# Antibody Fv variants against a bacterial BolA family transcriptional regulator

Target sequence: MITLETIQKTIESNLPGSQVQVVDLTGTGDHIEVTVVSKDFEGKSPLERHRMIYNMFGADVGGAIHALSIKARTPDAKTP

Starting heavy chain (HC) and light chain (LC), each numbered sequentially: VH: EVQLVQSGAEVKKPGASVKVSCKASGYTSTNNHFHWVRQAPGQGLEWIGYINTLLGTITYRRKFQGRVTMTADTSTSTVYMELSSLRSEDTAVYYCARIRYGTNGNLMNYWGQGTLVTVSS VL: DVQVTQSPSSLSASVGDRVTITCRSSQSLLDIFGVFALSWYLHKPGKAPQLLIYEASNRASGVPDRFSGSGSGTDFTLTISSLQPEDFATYYCQQNRHLPFTFGQGTKVEIK

In silico complex, binder last:
Amino acid sequence: MITLETIQKTIESNLPGSQVQVVDLTGTGDHIEVTVVSKDFEGKSPLERHRMIYNMFGADVGGAIHALSIKARTPDAKTP
Amino acid sequence: EVQLVQSGAEVKKPGASVKVSCKASGYTSTNNHFHWVRQAPGQGLEWIGYINTLLGTITYRRKFQGRVTMTADTSTSTVYMELSSLRSEDTAVYYCARIRYGTNGNLMNYWGQGTLVTVSS
Amino acid sequence: DVQVTQSPSSLSASVGDRVTITCRSSQSLLDIFGVFALSWYLHKPGKAPQLLIYEASNRASGVPDRFSGSGSGTDFTLTISSLQPEDFATYYCQQNRHLPFTFGQGTKVEIK
């Protein structure tokens, strides 16, 4: 069953040591925003980071997860 | 390193069920689309479906819907595929496969050794 | 369902030959990241399928340089630049853009 918890656990398992927030944007359970902080994003473009996260869910994006919005950053991403 | 070890060969009569196991060993970090693919004698590869063991989602190819059940036991890192109402055309080698992108973006693709299921009267 | 169709169904070739296998999809395999979700597999009797190429053109880890993939949209090609004795096998393309995922019917490569 898809829940905010299972989405969070999916990301944490793929990116050990990451910090993950999962938000149901619309209250319908299928428009999800994830905020992910991971050092595994170092050296990766924003598009590459988004693809890494999308790949964790595969065909479930566009299915059970209708819309997935991603904020992906490194641990050192602070205001300049 | 991930290894996928499948259960042994099975001989079944028409109308019976078979349950094939696929144990993921070695590396325990798990996410996971596990796919099942079969090959009947003299035929090509045929995708059966997948299970995502962390998200809890399952997709079956329509021709198997109603006869196939995929389950997982996360405590033993084992996935299962059960096929019921067996017919002779279900004779095939059944494979499980786990697909994983590494942190460098390469795709790592792991297959079990295959399980021969023979359906004969 | 998205059909993928391989050509030829079989071929015979000599060691050292250049071999080309094509795969045509009934729908575009382009994803939202600009990547074509087409894979090539090698399969020998008694062995598990082996991934050769993913995302149309990326060689899987450990796959020799003689294997290459190309193509876009709906038309894709696997090329073996110099066929080796260990390359006799059946080759499958697979689309993984649209559910259900589908394999081509296979191309059997026989070494003369």

All structures and binding effects here are model predictions, and experiments might show something different.

Variant 1. HC G102P and T103I alter CDR-H3, where Gly102 makes no stable contact and Thr103 only grazes target Asp40, Lys44 and Met52. The pair outperforms the start in silico and becomes the parent for further substitutions. HC Ile103 packs against target Asn14, Met52, Asn55 and Met56, and the HC Pro102 backbone hydrogen-bonds to target Asn55. Proline may steady the loop while isoleucine covers the methionines.

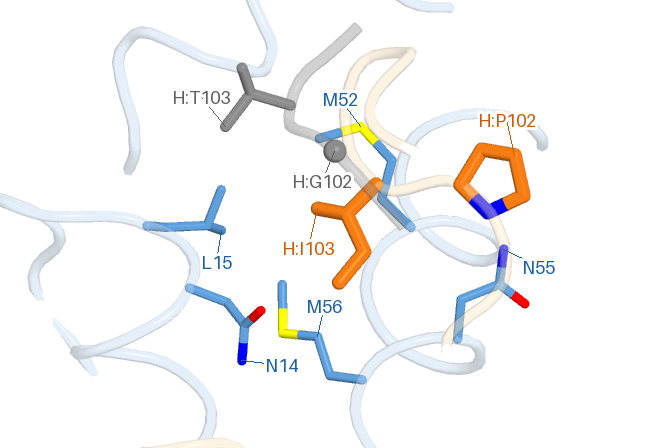
HC G102P and T103I near target Asn14, Met52, Asn55 and Met56, with old side chains gray, new ones orange and target residues blue. These views use one predicted model apiece and draw its polar contacts as dashes; the discussion ignores those that don't recur across predictions.

Variant 2. HC L54Q, Y101Q and N104E come with LC F101L. In the parent, HC Leu54 rests on target Lys9 and Thr10, HC Tyr101 brushes target Asn55, HC Asn104 touches target Met52 and bonds to Lys44, and LC Phe101 covers target Ala59. The set is expected to hurt badly. No reliable pose emerges, so contacts cannot explain the loss.

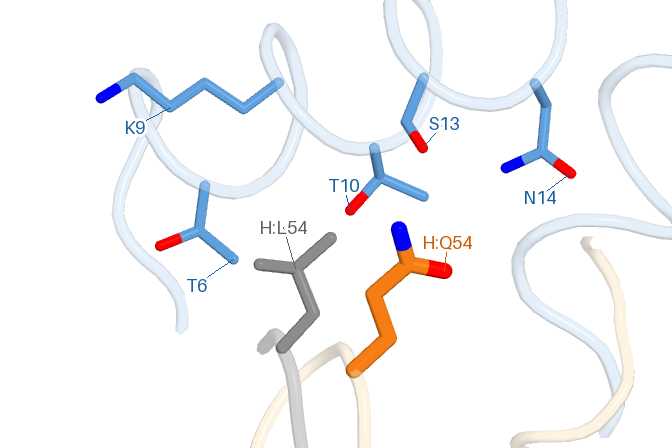
HC L54Q beside target Lys9 and Thr10.

Variant 3. HC L54N, I103L and N104G change residues touching target Lys9, Thr10, Lys44 and the methionine patch, while LC V35I enlarges a contact with target Arg51. In silico, this variant underperforms by a wide margin. LC Ile35 still meets the arginine, but HC Asn54 keeps only target Thr10, and HC Leu103 and Gly104 merely skim target Asn55, which loses its bond to HC Pro102. Thinner packing by both HC loops is the likely cost.

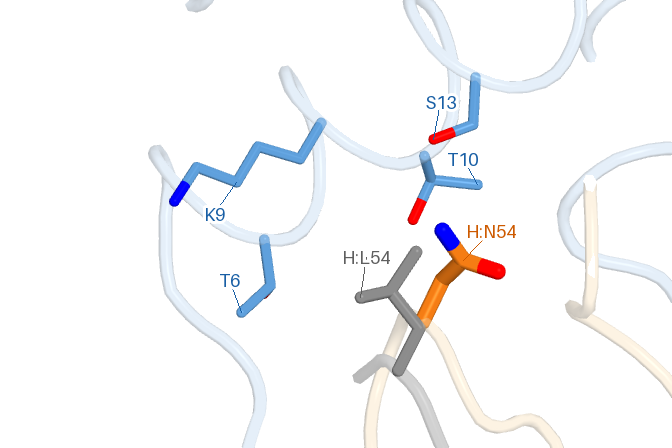
HC L54N with target Thr6, Lys9, Thr10 and Ser13.

Variant 4. HC N52R replaces a hydrogen-bond partner of target Asp60, and HC L55N replaces a leucine nestled among target Ile2, Thr6, Ile7, Phe57 and Asp60. The variant severely underperforms in silico and cannot be placed with confidence. A polar amide probably suits that largely nonpolar pocket poorly, and arginine may be too long for its site.

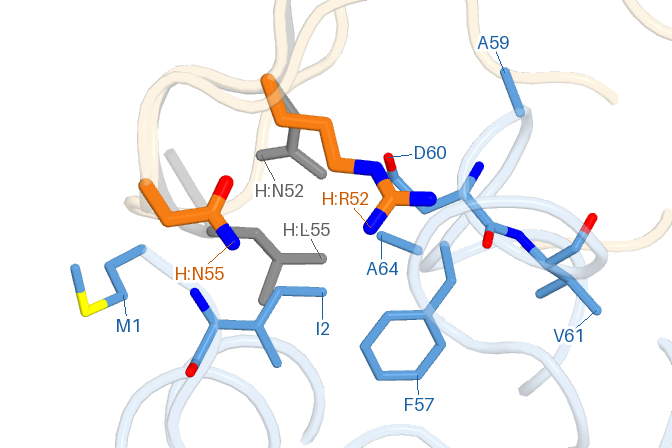
HC N52R and L55N near target Ile2, Phe57 and Asp60.

Variant 5. HC I103L and N104G now appear by themselves, replacing the isoleucine on the target methionines and the asparagine bonded to target Lys44. Together they are expected to hurt. HC Leu103 only brushes target Asn55, and HC Gly104 has no lasting contact. The loss is smaller than in variant 3, suggesting that HC L54N, LC V35I or both added to the damage there.

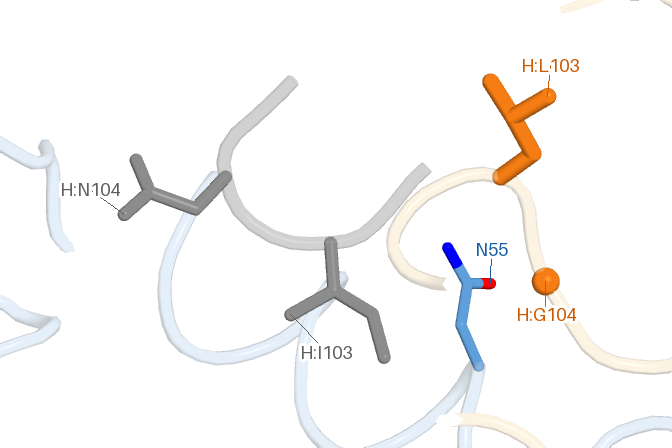
HC I103L and N104G beside target Asn55.

Variant 6. HC Y50L, G56F and N104T join LC F101H. HC Tyr50 and LC Phe101 both lie against target Ala59, the tyrosine also bonding to target Asp60; HC Asn104 reaches target Lys44 and Met52, and HC Gly56 has no stable partner. The combination underperforms in silico. HC Phe56 finds target Thr6 and HC Thr104 finds target Asp40, but packing by the replaced rings largely disappears, which plausibly outweighs those gains.

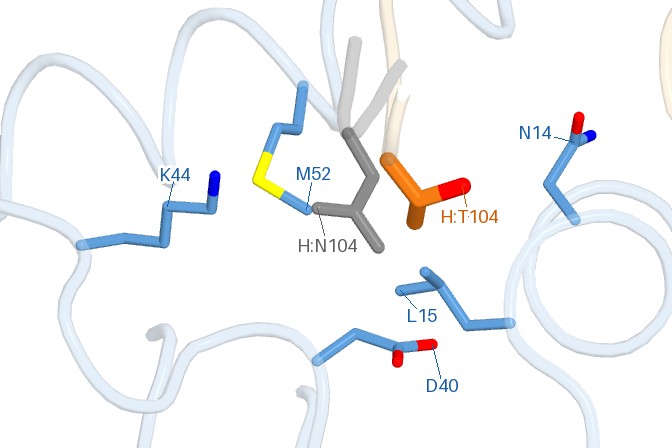
HC N104T near target Asp40, Lys44 and Met52.

Variant 7. HC T30K and N52Y accompany LC F33I and V35T. HC Thr30 grazes target Ser13, HC Asn52 bonds to target Asp60, LC Phe33 spans target Leu47, His50, Arg51 and Tyr54, and LC Val35 meets the same arginine. These substitutions are expected to hurt greatly. Without a dependable pose, lost helix packing and crowding near the aspartate are only guesses.

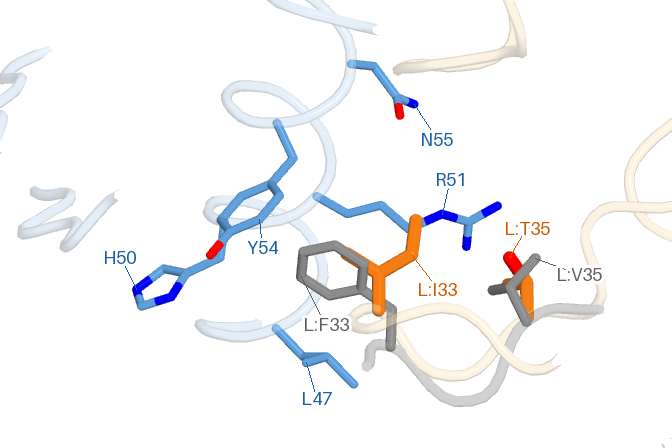
LC F33I and V35T with target Leu47, His50, Arg51 and Tyr54.

Variant 8. HC N31W and LC V35W put tryptophans in place of an asparagine lightly touching target Asn14 and the valine on target Arg51. The parent outperforms this variant in silico. HC Trp31 finds no steady partner and LC Trp35 still touches only the arginine, so the added bulk apparently buys nothing, though the contacts do not explain the penalty.

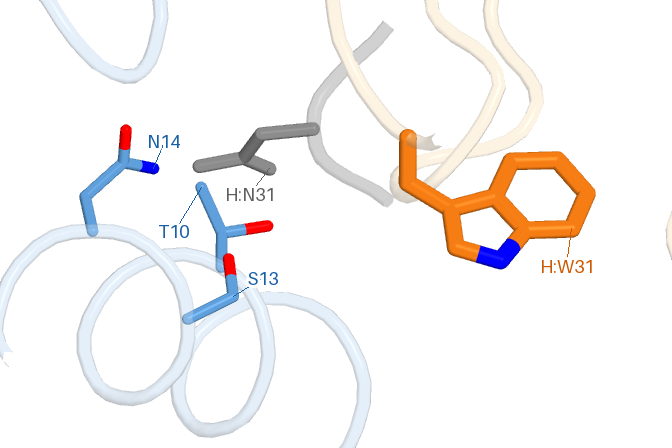
HC N31W near target Thr10, Ser13 and Asn14.

Variant 9. HC Y50F removes the hydroxyl from the tyrosine bonded to target Asp60, and LC N96D changes a residue without stable target contact. The pair is expected to help and is carried forward. HC Phe50 loses the bond but still packs against target Ala59 and Asp60, LC Asp96 gains no contact, and HC Asn104 releases target Lys44. The ring seems sufficient here, but the contacts leave the gain unexplained.

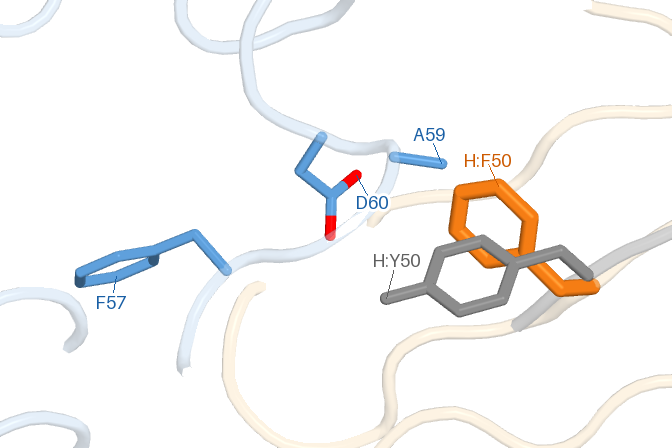
HC Y50F beside target Phe57, Ala59 and Asp60.

Variant 10. HC L55H changes the pocket leucine, whose backbone also pairs with target Met1 and Ile2, and HC T57Q changes a threonine that touches target Ile2 and Ala64 and bonds to Asp60. The result underperforms heavily in silico. HC His55 bonds to target Asp60 but gives up target Thr6, Ile7 and Phe57, HC Gln57 keeps only target Ala64, and HC Leu54 loses its packing. A polar contact seems a poor trade for a filled pocket.

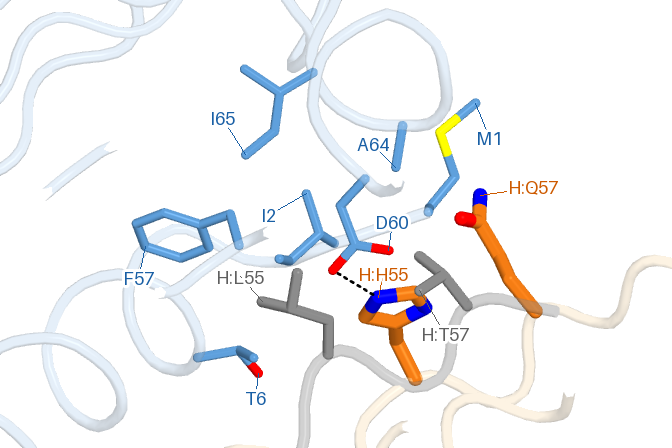
HC L55H and T57Q among target Ile2, Phe57, Asp60 and Ala64.

Variant 11. HC F50Y restores the hydroxyl beside target Asp60, HC I103L changes the residue on target Met52, Asn55 and Met56, and HC N109A and LC F36N alter positions without steady contacts. This set outperforms the parent in silico and replaces it. HC Tyr50 bonds to target Asp60 again. HC Leu103 hardly touches the target, but HC Tyr101 now packs against target Asn14 and Met56 and bonds to the Met52 backbone. That compensation, or keeping HC Asn104, may be why leucine is tolerated here.

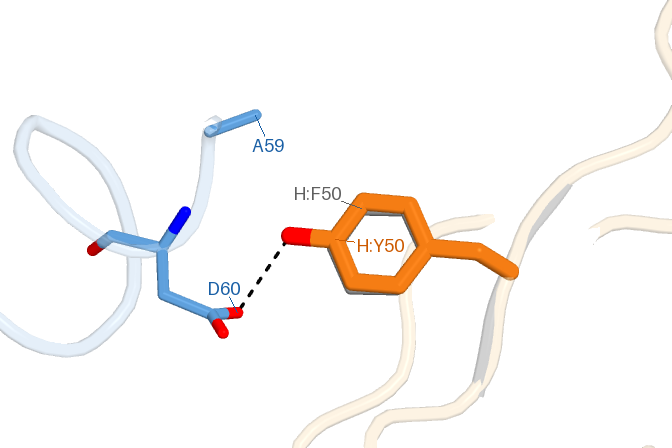
HC F50Y with target Ala59 and Asp60.

Variant 12. HC H33Y and I99A replace a histidine bonded to target Asp60 and the Phe57 backbone, and an isoleucine with no lasting target contact. The substitutions are expected to help, and both stay. HC Tyr33 keeps those bonds and extends its packing from target Phe57 onto Asp60, which loses its contacts with HC Asn52 and Leu55. The larger ring may fit better, while any contribution from HC Ala99 is presumably indirect.

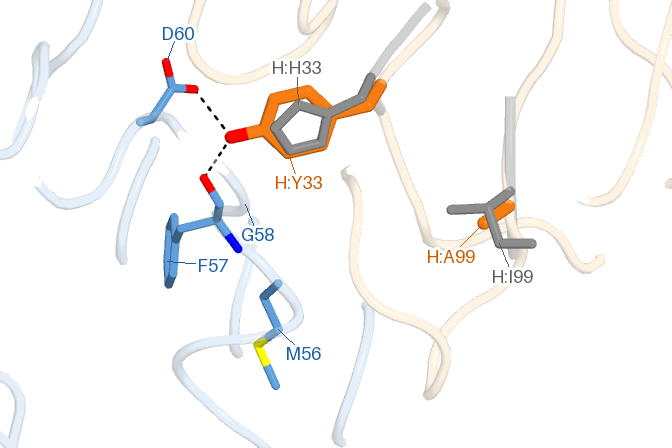
HC H33Y and I99A near target Phe57 and Asp60.

Variant 13. HC Y50I and L55V shrink the ring over target Ala59 and the pocket leucine. HC G105A and N106P alter residues bonded to the backbones of target Asn55 and Ala59, respectively. The variant underperforms drastically in silico, and its pose is uncertain. Shorter branched side chains might underfill their sites, and proline could distort CDR-H3.

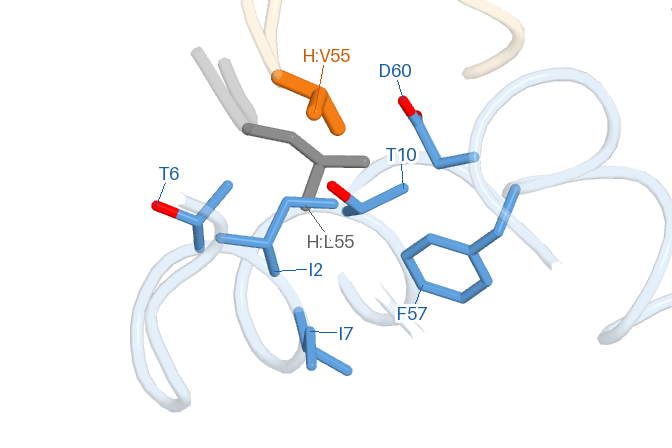
HC L55V among target Ile2, Thr6, Ile7 and Phe57.

Variant 14. HC T57I removes a hydroxyl beside target Asp60, and LC F33L removes the ring lying across target Leu47, His50, Arg51 and Tyr54. This pairing is expected to hurt. HC Ile57 keeps its packing but loses the hydrogen bond, LC Leu33 no longer reaches target His50, and LC Ile32 leaves target Tyr54. Either site could account for the decline.

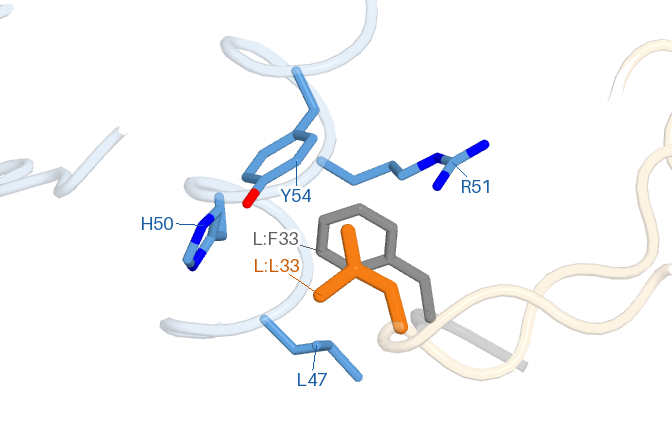
LC F33L with target Leu47, His50, Arg51 and Tyr54.

Variant 15. HC L103H and G105H replace the leucine skimming target Asn55 and the glycine paired with its backbone. In silico, the parent far outperforms this variant. HC His105 keeps that backbone bond and adds contacts with target Met56, but HC Tyr101 loses both methionines and HC Pro102 loses its bond. The histidines appear to displace a better loop arrangement.

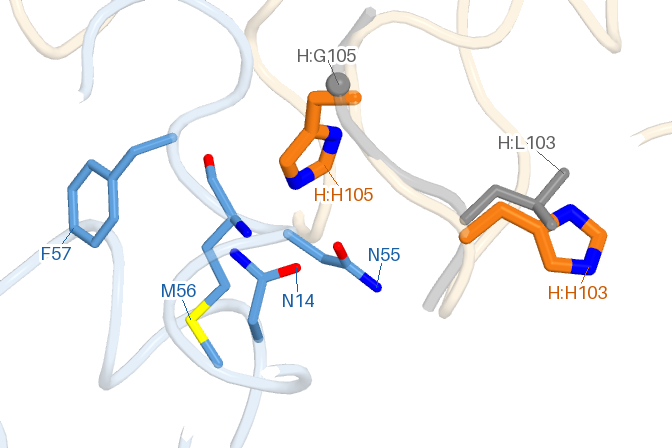
HC L103H and G105H near target Asn55 and Met56.

Variant 16. HC Y50R and T57L replace hydroxyl-bearing residues that both bond to target Asp60. They are expected to hurt substantially. HC Arg50 forms a salt bridge with the aspartate but no longer covers target Ala59, while HC Leu57 packs without a hydrogen bond. Charge pairing apparently cannot make up for the lost ring and neutral donors.

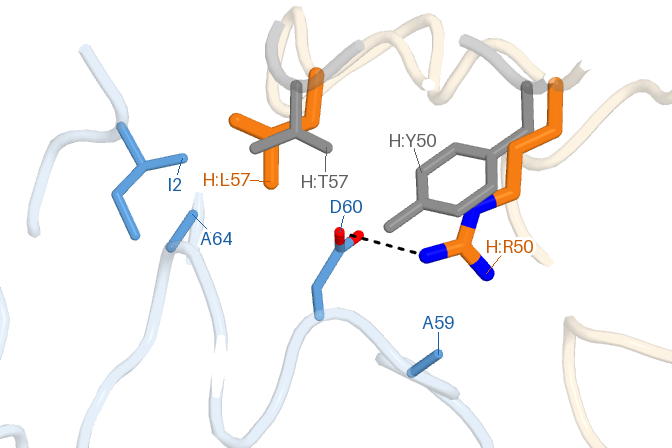
HC Y50R and T57L near target Ile2, Ala59, Asp60 and Ala64.

Variant 17. HC L103F enlarges the leucine grazing target Asn55, and LC F33Y adds a hydroxyl to the ring against target His50 and its neighbours. The variant underperforms in silico. LC Tyr33 keeps its packing and bonds to target His50, but HC Phe103 only brushes the methionine patch, which HC Tyr101 leaves, and HC Thr30 loses its bond to target Asn14. Those losses probably outweigh the new bond.

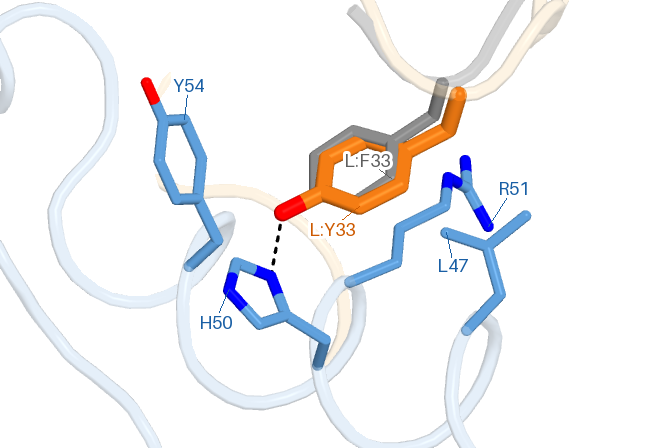
LC F33Y beside target Leu47, His50, Arg51 and Tyr54.

Variant 12 is the best overall and far outperforms the start in silico. It carries HC H33Y, I99A, G102P, T103L and N109A with LC F36N and N96D, and its interface is confidently predicted.

Final sequences: VH: EVQLVQSGAEVKKPGASVKVSCKASGYTSTNNYFHWVRQAPGQGLEWIGYINTLLGTITYRRKFQGRVTMTADTSTSTVYMELSSLRSEDTAVYYCARARYPLNGNLMAYWGQGTLVTVSS VL: DVQVTQSPSSLSASVGDRVTITCRSSQSLLDIFGVNALSWYLHKPGKAPQLLIYEASNRASGVPDRFSGSGSGTDFTLTISSLQPEDFATYYCQQDRHLPFTFGQGTKVEIK

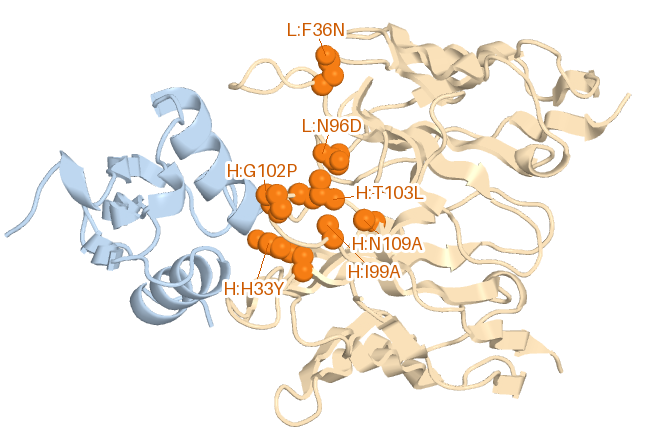
The final complex, with the target pale blue, the binder pale orange and side chains that differ from the start as orange spheres.

Because substitutions always come in groups, preferences at single positions are inferences. Around target Phe57, Ala59 and Asp60, the predictions favor aromatic rings and neutral hydrogen-bond donors: HC Tyr33, tyrosine or phenylalanine at HC 50, HC Thr57 and LC Phe101. Against the target's N-terminal region they favor nonpolar packing from HC Leu54 and Leu55.

Along the target helix from Leu47 to Phe57, the favored arrangement has LC Phe33 spread over the surface, with compact LC Val35 and acidic LC Glu55 at target Arg51. HC Tyr101 engages the target methionines, while HC Pro102, Asn104 and Gly105 hydrogen-bond to target Asn55.

The predictions disfavor polar residues at HC 54 and 55, nonaromatic ones at HC 50, and extra bulk at HC 52, HC 103, HC 105 or LC 35. A new hydrogen bond or salt bridge is unlikely to improve predicted binding if it costs existing packing.